Target, the bacterial MutT protein: MAHRALSRVLLVDEHDRVLMFLQYGKTRDVPPRWITPGGGVDPGETHDDAAKREVYEETGLRLKTVGAPFLDEDFDPDQRWHPYQTGHWAWYLERVTEFEPSREEWTDEERVDIVEWRWIPLAELDGGEVDGFELEPARLADLVRTGLARLAG

Starting binder, a 90-residue minibinder: PPRPTIWERLSVEIRRAIILAKAEIARAEAEDDREGAQQTAIDIFRYLLESLGPEFSRVKRIVRRYLARAERGRFTLADFEEFMAYLRKN

Backbone model:
Amino acid sequence: MAHRALSRVLLVDEHDRVLMFLQYGKTRDVPPRWITPGGGVDPGETHDDAAKREVYEETGLRLKTVGAPFLDEDFDPDQRWHPYQTGHWAWYLERVTEFEPSREEWTDEERVDIVEWRWIPLAELDGGEVDGFELEPARLADLVRTGLARLAG
Amino acid sequence: PPRPTIWERLSVEIRRAIILAKAEIARAEAEDDREGAQQTAIDIFRYLLESLGPEFSRVKRIVRRYLARAERGRFTLADFEEFMAYLRKN
Repeated sequence: MAHRALSRVLLVDEHDRVLMFLQYGKTRDVPPRWITPGGGVDPGETHDDAAKREVYEETGLRLKTVGAPFLDEDFDPDQRWHPYQTGHWAWYLERVTEFEPSREEWTDEERVDIVEWRWIPLAELDGGEVDGFELEPARLADLVRTGLARLAG
Repeated sequence: PPRPTIWERLSVEIRRAIILAKAEIARAEAEDDREGAQQTAIDIFRYLLESLGPEFSRVKRIVRRYLARAERGRFTLADFEEFMAYLRKN
């Protein structure tokens, strides 16, 4: 049984801006979308391990530890997730100082597929689009506010 | 309050078009499709000249320079990134 485990990390700076990448998915027939750092959990990794590794690979930032995920749930994969039959998301939030993501660890595909990066103010995310491109997930602003509320207390 | 940048004054439609042109130029360069990269640059700069009003006259002057470079086959992704940085800083 194929299982898709994913870790996503909301990096939020001191001005409540979220680091996001405008990125193509599997095909360039679909417009790029704004996504957060993250990706699949590799064999032998935990969700925490994947969160740290993906942040390092995509940004160059080394998180020594991560907190517990603020959202941790199963999902039912659809056709886009073939061949996976089950899935699980772990969503993390980390407060950081704004920085410029490093491209050093990007794959050749990422260097073409990642079109932009921005530290986007949380208020701009409420509309579900930035610069005419959709967010993934559509209600990312809600997730960020949930993560911030859990961190505060 | 800080004055809005040129980028912030552009319509969402124009910002989207500029970003998509960047993505196409990057893809074309990665595939060694030099003519495709130049044509993409030509297309977006002509679109900007048509779409921008006289309040952007200084931007249009800059666009004409980059358009000429693309027409001579000398335009690069780095040039496009320089153009976008100008829009975002000013």

The site comprised target strand residues L22, V115, E116 and R118, helical R111 and V112, and loop residues including Y24, R28 and D131 to F133. Binder helix 1 lay across it, with R15 and K22 forming salt bridges to target D131 and E116, and I19 and L20 resting on target F133. All structures and changes in binding were computed, and none was checked by experiment. Every replacement below was made in the binder, starting from the best design so far, the parent sequence.

## Mutant 1: V12Q, I19W

V12 had grazed target D131 and G132, and I19 had rested on D131 and F133. The mutant was predicted to bind far worse. Q12 packed against its neighbours, and W19 spread to target L22, W34, E116 and R118 and hydrogen-bonded to D131, but binder R88 lost its salt bridge to E116. The bulky indole may have disturbed that charged edge, although Q12 could share the blame.

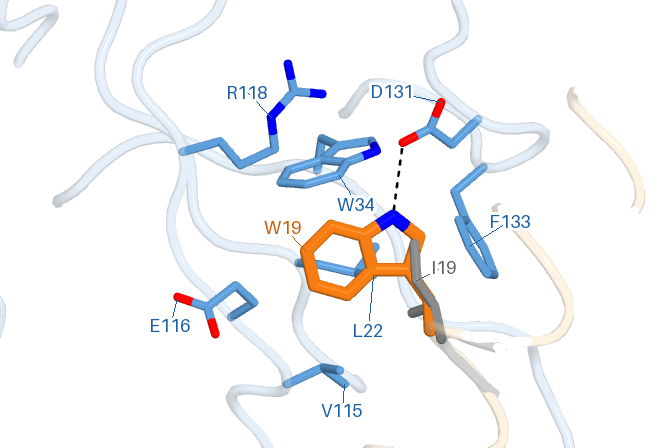
I19W near target L22, E116, D131 and F133, with the old side chain gray, the new one orange and target residues blue. In every panel, a dashed line is a polar contact in that particular model; only those that persist from model to model count as bonds in the text.

## Mutant 2: R16I, A30L

R16 had hydrogen-bonded to the backbone of target G132 and packed on G132 and F133, while A30 had brushed target V112. This pair scored below the parent sequence. L30 pressed against V112 and I16 kept the packing, but isoleucine has no side-chain donor for the hydrogen bond, a plausible cost. The backbone bond from binder A23 to target R28 also disappeared.

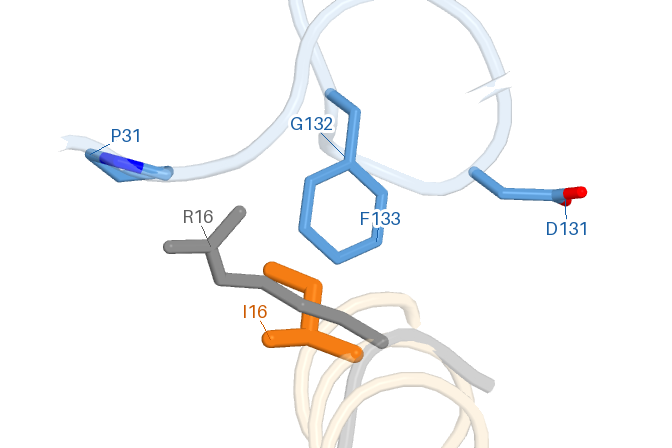
R16I beside target G132 and F133.

## Mutant 3: V12N, R16M

Both original residues had faced the target's D131 to F133 loop, V12 only loosely. The mutant came out behind in the prediction. N12 and M16 packed on the loop, yet the bonds to G132 and R28 were again missing, suggesting that nonpolar contact could not substitute for a donor at position 16.

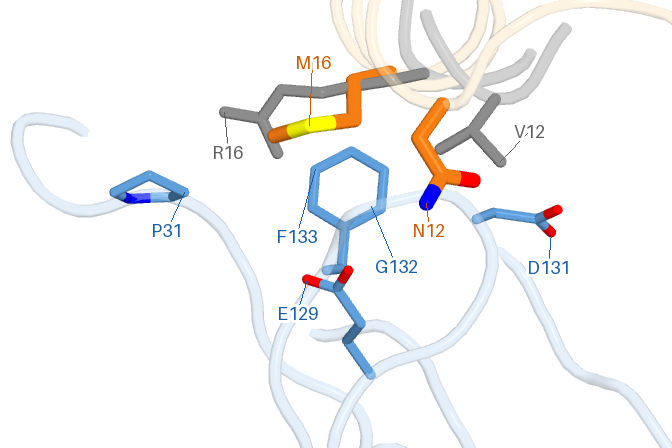
R16M and V12N beside target D131, G132 and F133.

## Mutant 4: A26V, R58E

Neither A26 in helix 1 nor R58 in helix 3 had made steady contact with the target. Together the replacements were predicted to be helpful, and both entered the parent sequence. V26 just reached target R111 and V112, binder W7 gained a hydrogen bond to D131, and E58 stayed clear of the target. Valine may have filled a small gap, but these modest changes did not establish the cause.

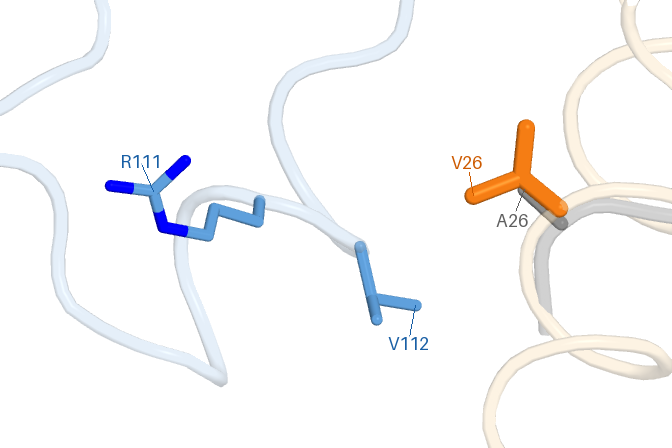
A26V facing target R111 and V112.

## Mutant 5: W7Y, I19V, V26I, R27G

W7 had bonded to and packed on target D131, I19 had covered D131 and F133, V26 had skimmed R111 and V112, and R27 had lain against R28 and V112. The mutant scored far below the parent sequence. Although I26 packed on V112, Y7 kept only the hydrogen bond, V19 reached only F133, and G27 scarcely met R28. Thinner packing, and perhaps a helix loosened by glycine, could explain the loss.

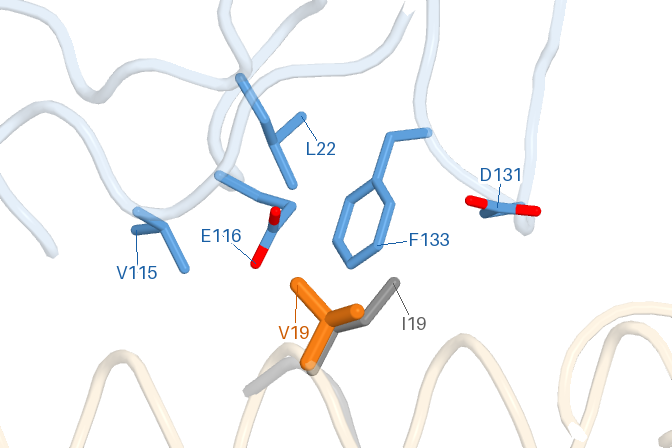
I19V near target D131 and F133.

## Mutant 6: V12S, I19T, R27L, R88Y

V12 and I19 had adjoined the target's D131 loop, R27 had packed on R28 and V112, and R88 in helix 4 had paired with E116. Predicted binding was worse. S12 and L27 preserved the earlier contact pattern, but T19 and binder W7 lost D131, and Y88 gave up the salt bridge. Weaker engagement of both acidic residues was a possible reason.

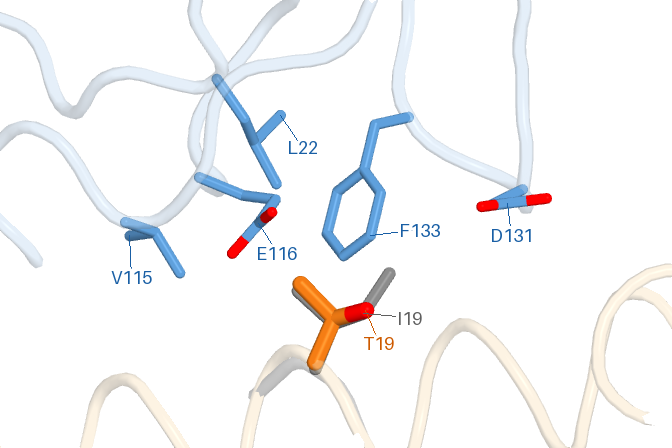
I19T near target D131 and F133.

## Mutant 7: R15F, R88Q

These arginines had formed salt bridges with target D131 and E116, respectively. Replacing both was predicted to be very harmful. No reliable binding arrangement emerged, so new contacts could not be assigned. Removing two positive partners for the target's carboxylates probably contributed.

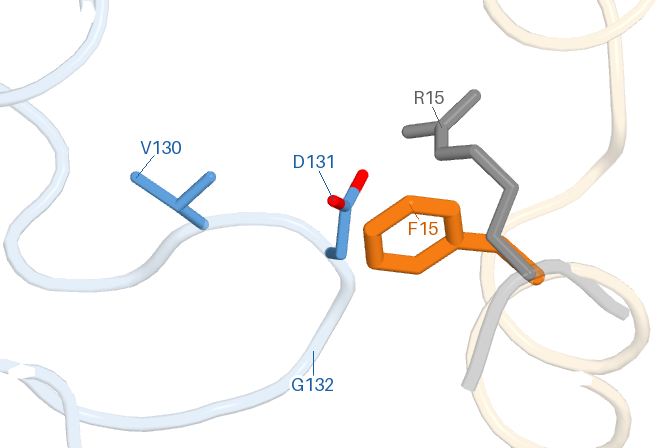
R15F beside target D131 and G132, superimposed on the parent's pose.

## Mutant 8: I19Y, R88N

I19 had packed on target D131 and F133, and R88 had paired with E116. The combination was predicted to be harmless but no better, and was not retained. Y19 extended to target L22, V115 and E116, while N88 left the interface and binder W7 lost its hydrogen bond. Broader packing may have offset the losses. Either way, the R88 salt bridge appeared dispensable here.

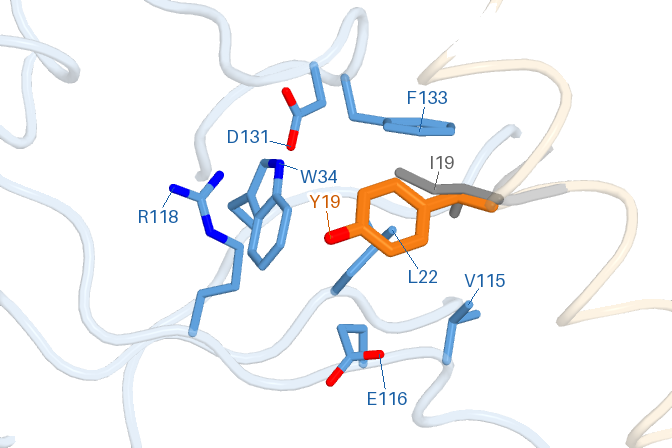
I19Y among target L22, V115, E116, D131 and F133.

## Mutant 9: R16S, I19V, V26F, R27G

R16 and I19 had held the target's D131 to F133 loop, while V26 and R27 had met the region around V112. The mutant fell far behind in the prediction, and its placement was uncertain. Three side chains had been shortened, probably stripping contact from both patches, and the part played by F26 was unknown.

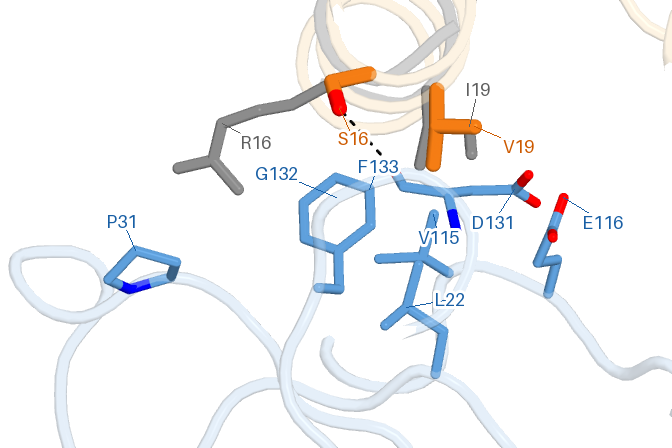
I19V and R16S near target D131, G132 and F133.

## Mutant 10: R15K, R16M, A23Q, E24D

R15 and R16 had bonded to target D131 and G132. A23 had sat against target Y24 and V115, its backbone bonded to R28, which binder E24 had grazed. The mutant was predicted to bind much worse and had no dependable pose. Methionine removed the donor at position 16, and glutamine may have crowded the space that alanine had occupied.

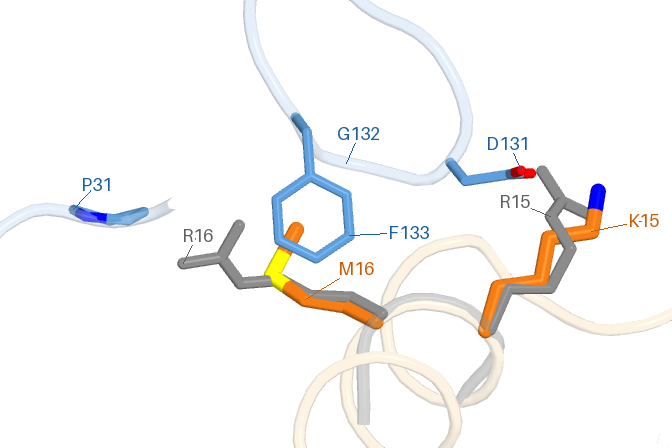
R16M and R15K near target D131, G132 and F133, overlaid on the parent's pose.

## Mutant 11: I19L, A23G, A68G, Y86W

I19 had contacted target D131 and F133, and A23 had contacted Y24, V115 and R28. A68 and Y86 had lacked stable target contacts. The mutant came out ahead in the prediction and became the parent sequence.

L19 added target L22 and E116 to its contacts. G23 lost alanine's packing but kept the backbone bond, binder K22 settled against V115, and binder E24 formed a salt bridge with R28. G68 and W86 remained off the interface. Leucine's shape and the missing methyl at 23 may have seated the helix more closely, though no replacement was tested alone.

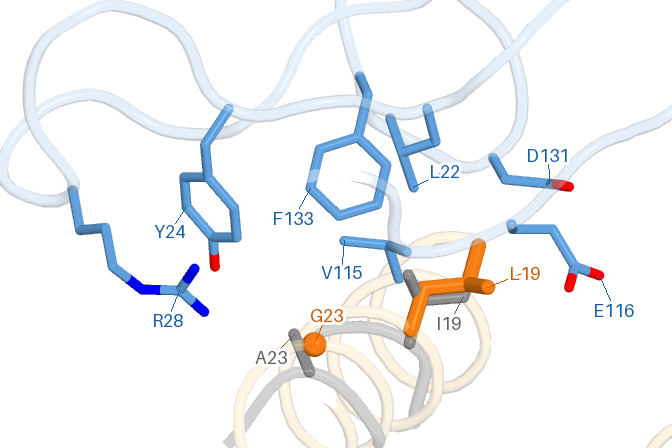
I19L and A23G near target L22, Y24, R28, E116 and F133.

## Mutant 12: V12Y, R16I, L19V, K22Y

V12, R16 and L19 had lined the target's D131 loop, with L19 also reaching target L22 and E116. Binder K22 had bonded to the V115 backbone and paired with E116. The mutant scored far below the parent sequence, without a trustworthy pose. Losing a donor, a positive charge and leucine's reach together probably removed too many anchors.

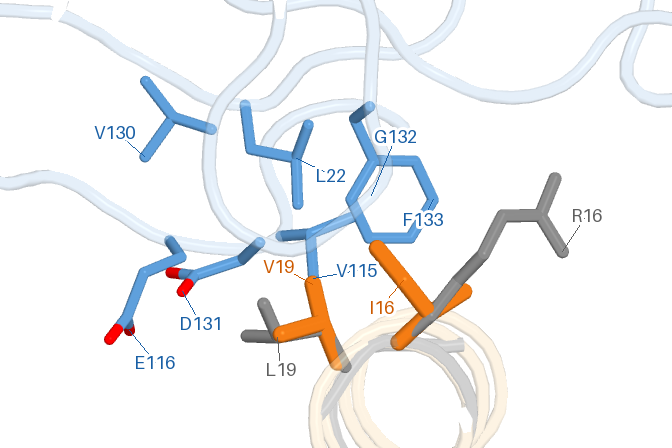
L19V and R16I near target L22, G132 and F133, placed on the parent's pose.

## Mutant 13: V12I, R15L, R16Q, M84L

V12 had lightly touched the target's D131 loop, R15 had paired with D131, R16 had bonded to G132, and M84 had brushed E116. The set was predicted to be harmful. I12 remained peripheral, L84 lost contact, and Q16 preserved the backbone bond. L15 could not form a salt bridge, the likeliest cost, even though binder R88 now paired with D131.

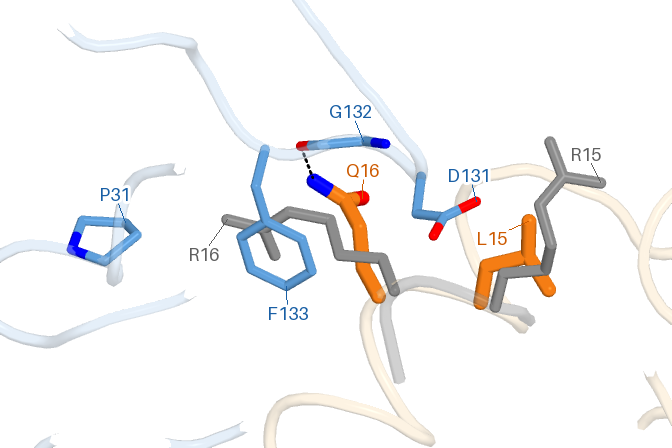
R16Q and R15L beside target D131, G132 and F133.

## Mutant 14: R15K, R16Q

The two arginines had supplied the salt bridge to target D131 and the hydrogen bond to G132. The mutant scored level with the parent sequence, which was kept. K15 and Q16 reproduced both interactions. This suggested that a charge at 15 and a donor at 16 mattered more than arginine itself, and pointed to leucine as a liability in mutant 13.

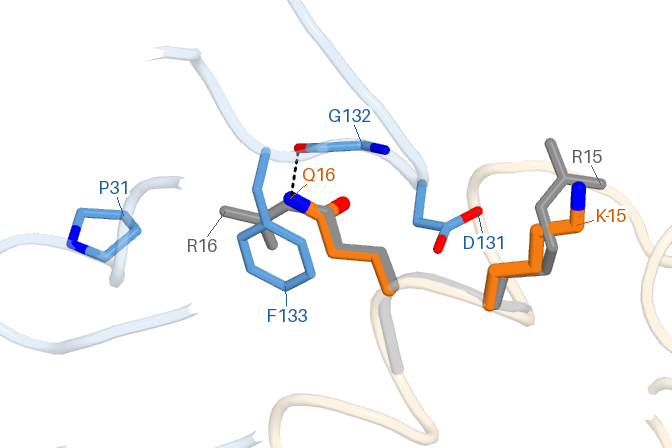
R16Q and R15K beside target D131, G132 and F133.

## Mutant 15: L19T, L20M, E24D, R27Y

L19 had spanned target L22, E116, D131 and F133, and L20 had rested on F133. Binder E24 had paired with target R28, and R27 had packed on R28 and V112. The mutant was predicted to bind worse. D24 and Y27 kept those interactions and M20 added target P32, but T19 touched only F133. Threonine was probably too short for this space.

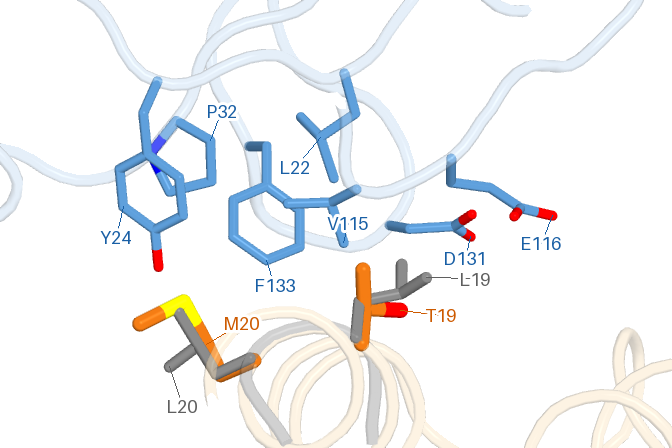
L19T and L20M near target L22, P32 and F133.

## Mutant 16: L19E, L20M, E24R, R27Y

The two leucines had shared target F133, while E24 and R27 had met target R28. This mutant finished far behind in the prediction and could not be placed with confidence. It differed from mutant 15 only at positions 19 and 24, so charge repulsion was a likely cause: E19 would face target E116 and D131, and R24 would face R28.

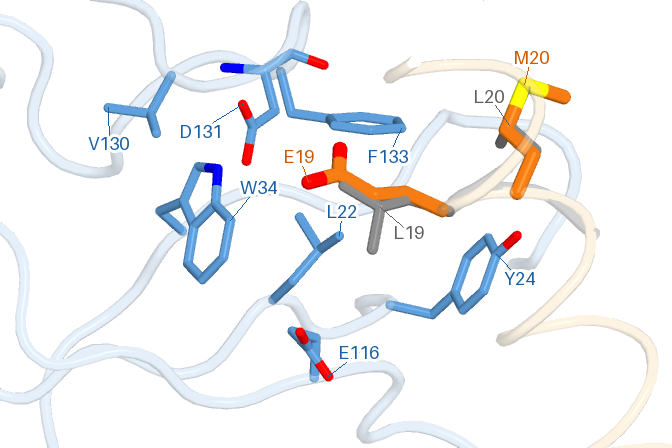
L19E and L20M near target E116, D131 and F133, mapped onto the parent's pose.

## What the predictions favored

The best design was mutant 11, carrying I19L, A23G, A26V, R58E, A68G and Y86W. It was predicted to bind far better than the starting binder, with a confidently modelled interface.

Its sequence: PPRPTIWERLSVEIRRAILLAKGEIVRAEAEDDREGAQQTAIDIFRYLLESLGPEFSEVKRIVRRYLGRAERGRFTLADFEEFMAWLRKN

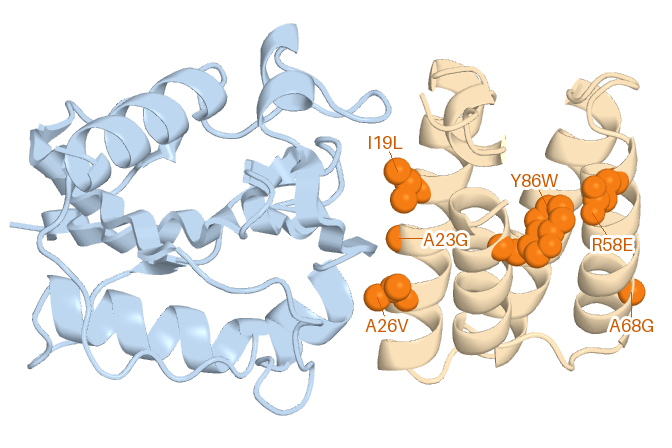
The final complex, with the target pale blue, the binder pale orange and side chains differing from the start as orange spheres.

The predictions favored a hydrophobic centre on helix 1, with leucines at 19 and 20 covering target F133 and L19 reaching target L22. Around it, they favored arginine or lysine at 15 for target D131, a long hydrogen-bond donor at 16 for the G132 backbone, and lysine at 22 for V115 and E116. Further along, the preferred pattern was a very small residue at 23, an acid at 24 opposite target R28, and valine at 26 and a substantial side chain at 27 against V112. Binder W7, E81 and R88 added peripheral contacts with target D131, R103 and E116, respectively.

Because replacements were always combined, the warnings were inferences. The predictions disfavored valine, threonine or glutamate at 19, nonpolar residues at 15 or 16, glycine at 27, and charges placed opposite like charges at 19 and 24. Extra bulk at 19 offered no assurance, since the tyrosine mutant only broke even and the tryptophan mutant fell far behind.